Biochemist: The target is acylphosphatase from a Chitinophagaceae bacterium: MPTIHLLIKGKVQGVFYRATAKEVAQALDLKGWVKNTKDGHVESIVSGSEKALQQYIEWCRKGPEKAIVNSINVTSIQEEKFDDFKVIRG

The starting nanobody, numbered sequentially along its chain, is: QVQLVESGGGLVQAGGSLRLSCAASGRTLSDYHMGWFRQAPGKEREIVGAIHRLIDLTYYADSVRGRVTISRDYAQNTVYLQMNSLKPEDTAVYYCAADPRRRAKPSKRISAYDYWGQGTQVTVSS

Modelled complex:
Amino acid sequence: MPTIHLLIKGKVQGVFYRATAKEVAQALDLKGWVKNTKDGHVESIVSGSEKALQQYIEWCRKGPEKAIVNSINVTSIQEEKFDDFKVIRG
Amino acid sequence: QVQLVESGGGLVQAGGSLRLSCAASGRTLSDYHMGWFRQAPGKEREIVGAIHRLIDLTYYADSVRGRVTISRDYAQNTVYLQMNSLKPEDTAVYYCAADPRRRAKPSKRISAYDYWGQGTQVTVSS
């Protein structure tokens, strides 16, 4: 399954971004994870069909209501297998 | 508490099209999975289709598959039901409904929807 990395910059921490991203990923049957970065961004790796990945990216550009997304860097990476989609803490 | 008001119903000849609107107020549509239901005279209320609160993940009942499309406009806080190739069997009162729960997918079950509009009548003549 194709795998992508996302770095999401803006006012994206403390606005339920990770919890909402998990809901979206689960709805799209995507596997992987999402986390906050130390420098104030959100990072995600997701694996799934090309169509589901496009829908995930599209949602990530908007984010949850209180988020302000300034930019997203999306990179195709080596395929990786995941059993579920997790929110990573810390 | 969200309030829902349907509009766009009316009389249409078989084979025609209608677009129904459901205007939401009080709360934003992004808080709810949205469903469209209908009730014909003497029948149980049944699902027409549903859409996920955040993405274009939809369900359509077999009886309308291929003939209806659910969409929404967050800026206008409105969800739509586009109906094409209408049949006399589509005659019913159409309701929009909101499910506030964070389900992974929109529910097909009437019991999942807590908030309802008053309905709009669609009548399809032969």

Structural biologist: All structures and binding outcomes here are predictions, with no measurements behind them.

Biochemist: What does the replacement H52Q do in the nanobody's CDR2?

Structural biologist: His52 only grazes the target's Glu23 and Ala27. The replacement is predicted to improve binding, giving the working design. Gln52 hydrogen-bonds to Glu23 and rests against Ala27, probably because its flexible amide reaches the carboxylate more easily.

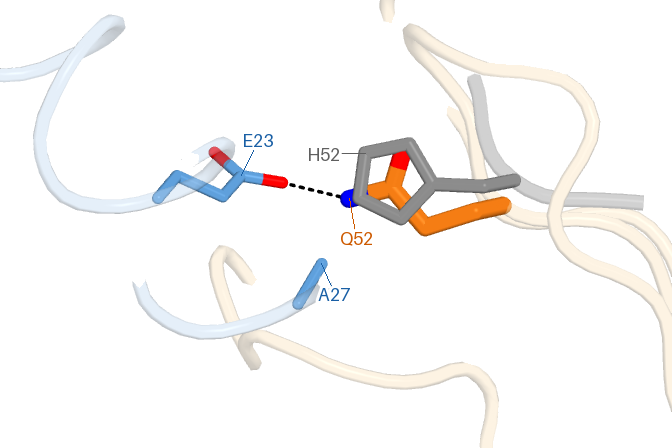
H52Q beside target Glu23 and Ala27, with the old side chain gray, the new orange and target residues blue. Dashes in these pictures mark polar contacts in a single prediction; the discussion ignores those that don't recur across predictions.

Biochemist: And A104K, in CDR3?

Structural biologist: Ala104 lies against target Gln26. Lysine is predicted to impair binding. It keeps that contact, but the binder's Gln52 loses its hydrogen bond, and both Gln52 and Lys105 leave target Ala27. The longer chain may push the loops out of place.

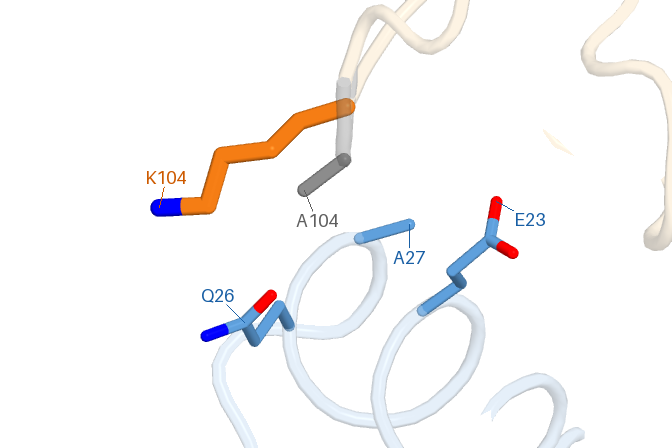
A104K with target Glu23, Gln26 and Ala27.

Biochemist: What about R101H, in the same loop?

Structural biologist: Arg101 has no lasting hold on the target. The variant is predicted to improve binding and becomes the working design. His101 has no hold either, but binder Ala104 now meets target Ala27, suggesting an indirect effect on loop shape.

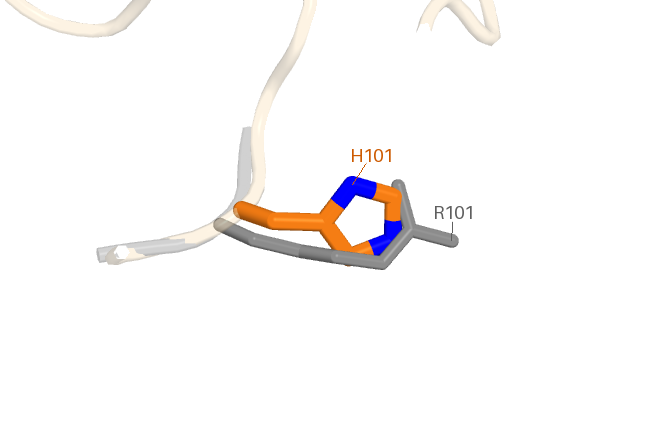
R101H, with no target residue near enough to draw.

Biochemist: How does A104L fare?

Structural biologist: Ala104 now sits against target Gln26 and Ala27. Leucine is predicted to impair binding. It keeps only Gln26, and although binder Leu54 reaches target Glu23, Gln52 loses its contacts and Arg53 fits less closely against Glu23. Bulk is the likely trouble.

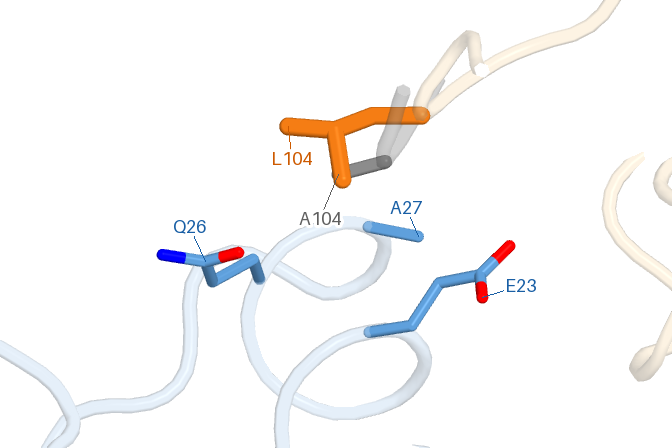
A104L with target Glu23, Gln26 and Ala27.

Biochemist: And T28S, in CDR1?

Structural biologist: Thr28 does not engage the target. Predicted binding is essentially unchanged, so threonine stays. Serine makes no contact either, and the lost methyl seems unimportant.

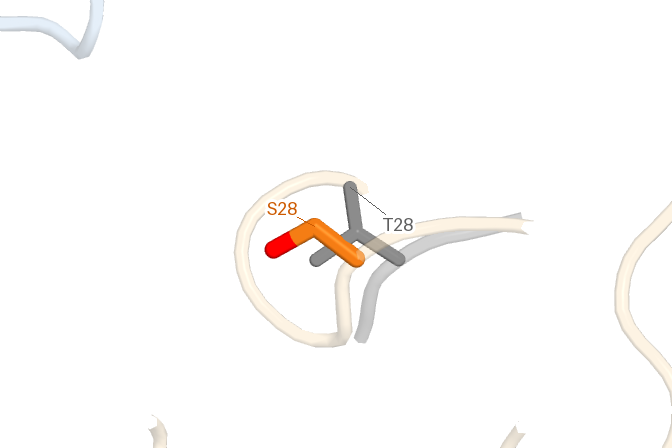
T28S, with no target residue in drawing range.

Biochemist: What if R53S, I55L and R102N come together?

Structural biologist: Arg53 forms a salt bridge with target Glu23, which Arg102 brushes. Ile55 nestles against the target's hydrophobic Val24, Leu28 and Trp59. The combination is predicted to impair binding severely, and no reliable docking emerges. Lost charge pairing or altered hydrophobic fit could be responsible.

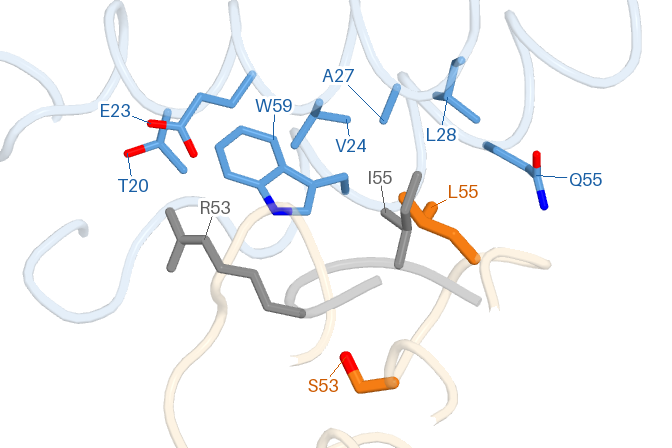
I55L and R53S with target residues including Glu23, Val24, Leu28 and Trp59.

Biochemist: How about T28S, Q52H and H101R?

Structural biologist: Of the old residues, only Gln52 engages the target, at Glu23 and Ala27. This variant is predicted to impair binding greatly. His52 merely skims them, and binder Ala104 and Lys105 lose Ala27. Since T28S alone is neutral, undoing both earlier gains probably explains it.

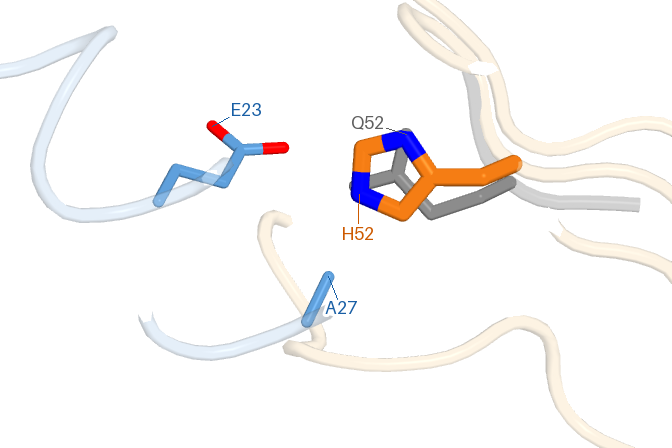
Q52H with target Glu23 and Ala27.

Biochemist: What does A104I do?

Structural biologist: It replaces the methyl lying against target Gln26 and Ala27, and is predicted to impair binding. Isoleucine keeps both contacts and binder Leu54 gains target Glu23, but Gln52's hydrogen bond disappears. The branched chain may shift the binder too far for that bond.

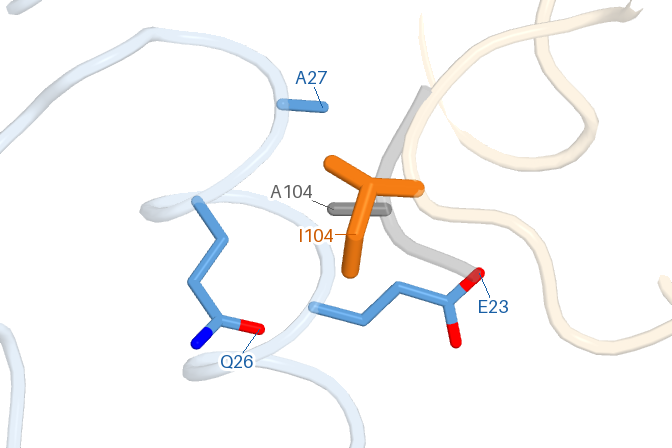
A104I with target Glu23, Gln26 and Ala27.

Biochemist: And an aromatic ring, A104Y?

Structural biologist: Compared with alanine on the same target Gln26 and Ala27, tyrosine is predicted to impair binding. Yet it keeps both, hydrogen-bonds to Gln26 and reaches target Glu23, as does binder Leu54. The contacts don't explain this result.

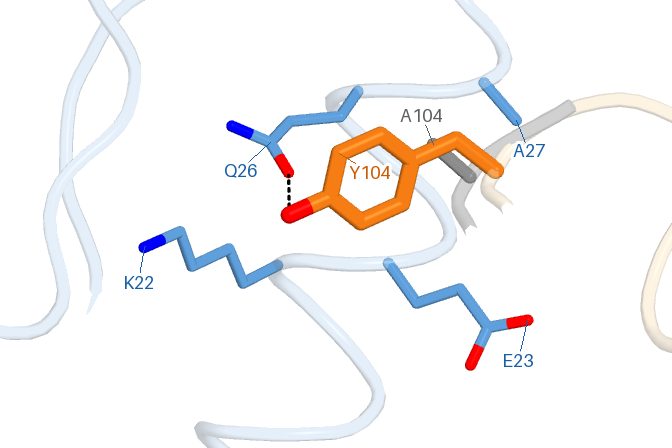
A104Y with target Lys22, Glu23, Gln26 and Ala27.

Biochemist: What about L54I, A104I and K105M?

Structural biologist: Leu54 touches target Thr20 and Val24, and Ala104 touches Gln26 and Ala27. Lys105 lies over target Ala27 and forms a salt bridge with Asp29. Together the replacements are predicted to impair binding sharply, leaving the binder's placement uncertain. A104I is already unfavorable alone, and methionine cannot pair with a charge, but their shares are unknown.

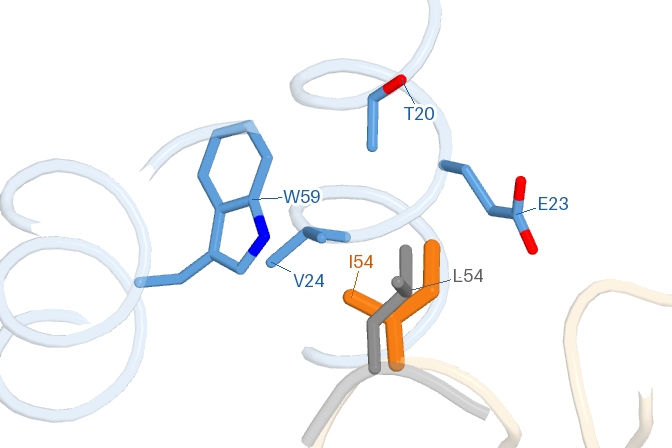
L54I with target Thr20, Glu23, Val24 and Trp59.

Biochemist: And Q52H, I55V and K105N?

Structural biologist: Gln52 supplies the hydrogen bond to target Glu23, Ile55 covers the hydrophobic patch, and Lys105 pairs with target Asp29. The set is predicted to impair binding heavily. No dependable complex forms in the model, perhaps because polar and hydrophobic anchors are disturbed at once.

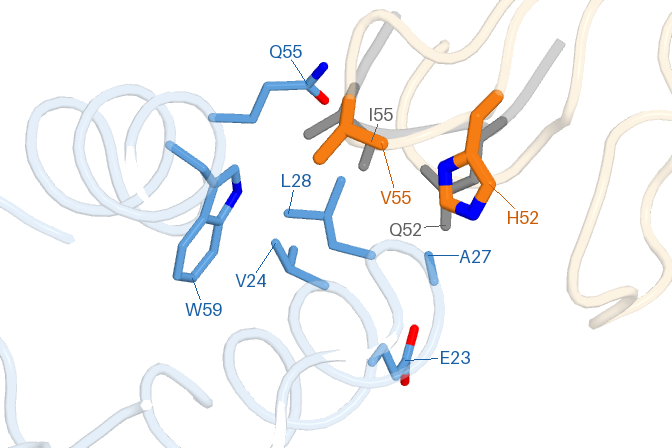
I55V and Q52H with target residues including Glu23, Val24, Leu28 and Trp59.

Biochemist: What happens with R53S, D56S and L57V, all in CDR2?

Structural biologist: Arg53 pairs with target Glu23, Asp56 grazes Gln55, and Leu57 leans on Ala27. The variant is predicted to impair binding substantially. Ser53 lets go, Ser56 still grazes Gln55, and Val57 adds target Leu28. Binder Ala104 loses Ala27, while Leu54 reaches Glu23 and Arg102 takes over the salt bridge. That substitute pairing apparently cannot compensate for the combined changes.

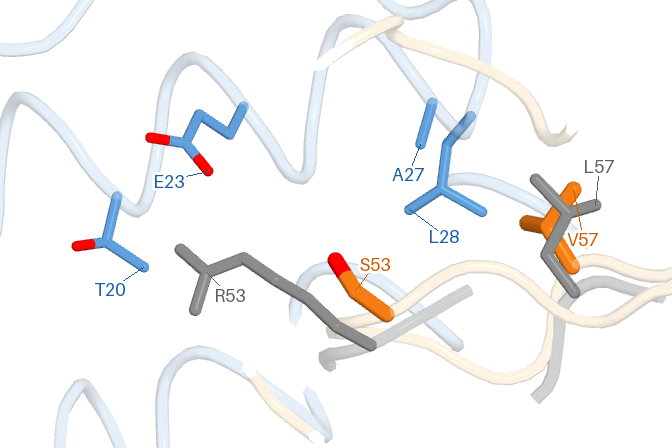
L57V and R53S with target Thr20, Glu23, Ala27 and Leu28.

Biochemist: What about A104G?

Structural biologist: This removes the methyl touching target Gln26 and Ala27. Predicted binding stays about level, and alanine is retained. Glycine just brushes those residues and target Glu23, while binder Arg102 settles against Glu23. With every larger residue tried faring worse, smallness seems to matter more here than contact.

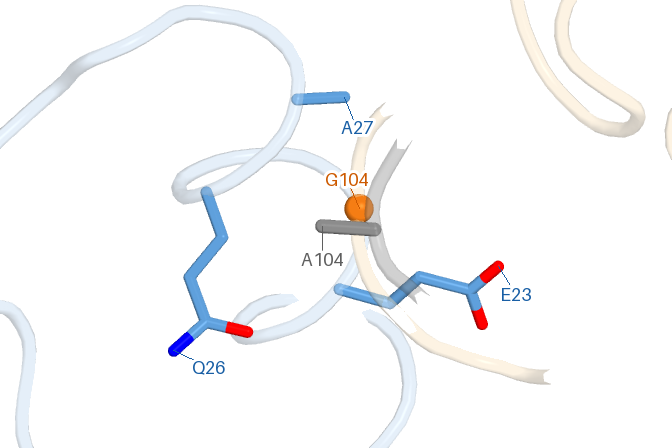
A104G with target Glu23, Gln26 and Ala27.

Biochemist: And next door, K105G?

Structural biologist: Lys105 spans target Ala27 and pairs with Asp29. Glycine is predicted to impair binding markedly. Both interactions vanish, though binder Leu54 gains target Glu23. Lysine's length and charge probably both help, and glycine may also loosen the loop.

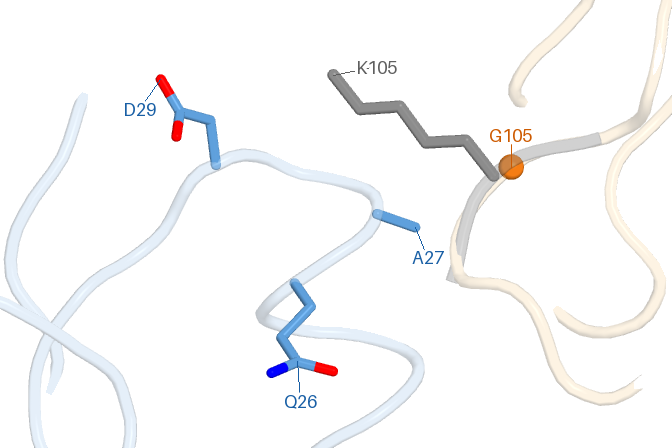
K105G with target Gln26, Ala27 and Asp29.

Biochemist: How does I55W fare?

Structural biologist: Ile55 fits against target Val24, Leu28 and Trp59. Tryptophan is predicted to impair binding drastically, and the model finds no convincing arrangement. The indole is presumably too large for this patch, however hydrophobic it is.

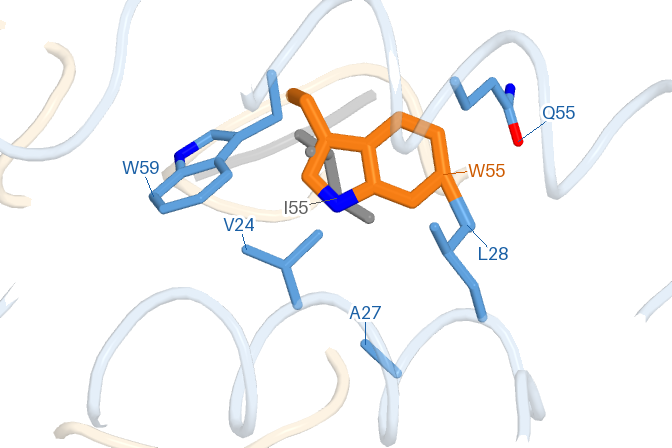
I55W with target residues including Val24, Leu28 and Trp59.

Biochemist: What about D31L in CDR1, with D99E and A112S in CDR3?

Structural biologist: Asp31, Asp99 and Ala112 all lack persistent target contacts. The trio is predicted to improve binding and enters the working design. The new residues also stay clear, but binder His101 now hydrogen-bonds to target Glu23, and Leu54 rests against it. The loops may be repositioned, though no single replacement can be credited.

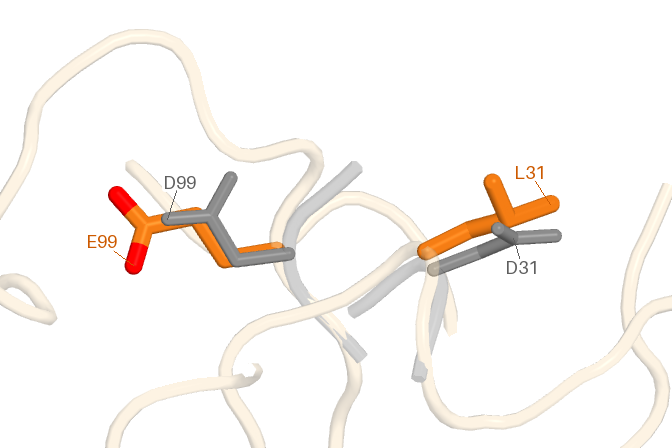
D31L and D99E, with no target residue close enough to show.

Biochemist: And R53S by itself?

Structural biologist: Arg53 still lies along target Glu23, forming the salt bridge. Serine is predicted to impair binding severely, with no trustworthy placement of the binder. Short and uncharged, it cannot replace that interaction, which may also help explain the earlier combinations containing R53S.

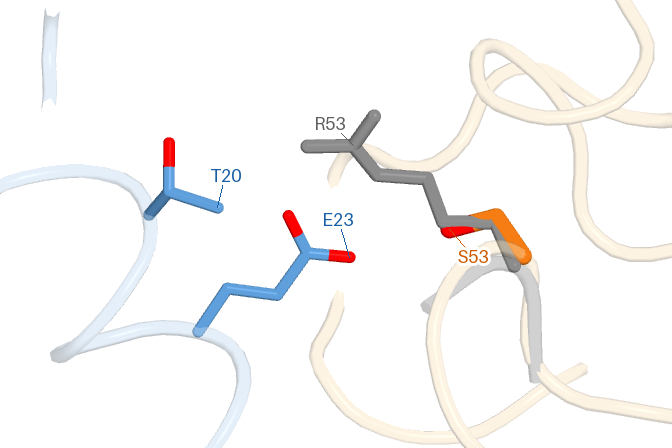
R53S laid onto the earlier design's pose, with target Thr20 and Glu23.

Biochemist: Which design is best overall?

Structural biologist: The one carrying H52Q, R101H, D31L, D99E and A112S. It is predicted to improve binding greatly over the start, with a confidently modelled interface. Its sequence is: QVQLVESGGGLVQAGGSLRLSCAASGRTLSLYHMGWFRQAPGKEREIVGAIQRLIDLTYYADSVRGRVTISRDYAQNTVYLQMNSLKPEDTAVYYCAAEPHRRAKPSKRISSYDYWGQGTQVTVSS

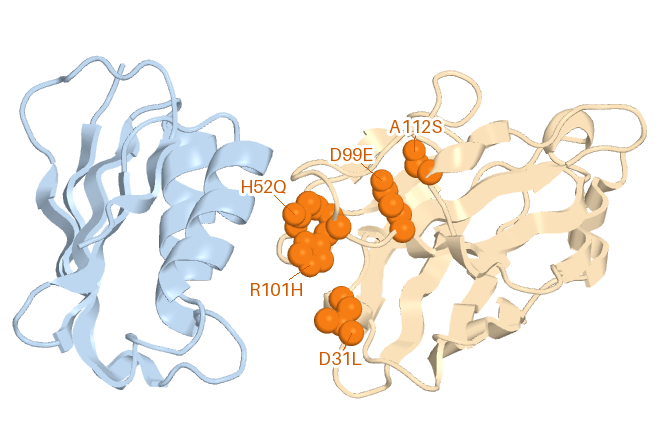
The final complex, target pale blue and binder pale orange, with side chains that differ from the start as orange spheres.

Biochemist: So what does this target want from a binder?

Structural biologist: The predictions favor polar partners around the target's helical Glu23: a salt bridge from binder Arg53 and hydrogen bonds from Gln52 and His101. They also favor a long, positive side chain, Lys105, reaching the target's loop residue Asp29.

Medium-sized aliphatic residues supply the hydrophobic fit. Binder Ile55 covers target Val24, Leu28 and Trp59, with Leu54 against Thr20, Glu23 and Val24, and Leu57 against Ala27, although neither leucine is varied alone. Binder position 104, facing target Gln26 and Ala27, is best kept as alanine or glycine.

The predictions argue against bulk at 104, tryptophan at 55, and stripping away Arg53 or Lys105. Residues outside the contact surface remain worth varying, since they may help position these anchors.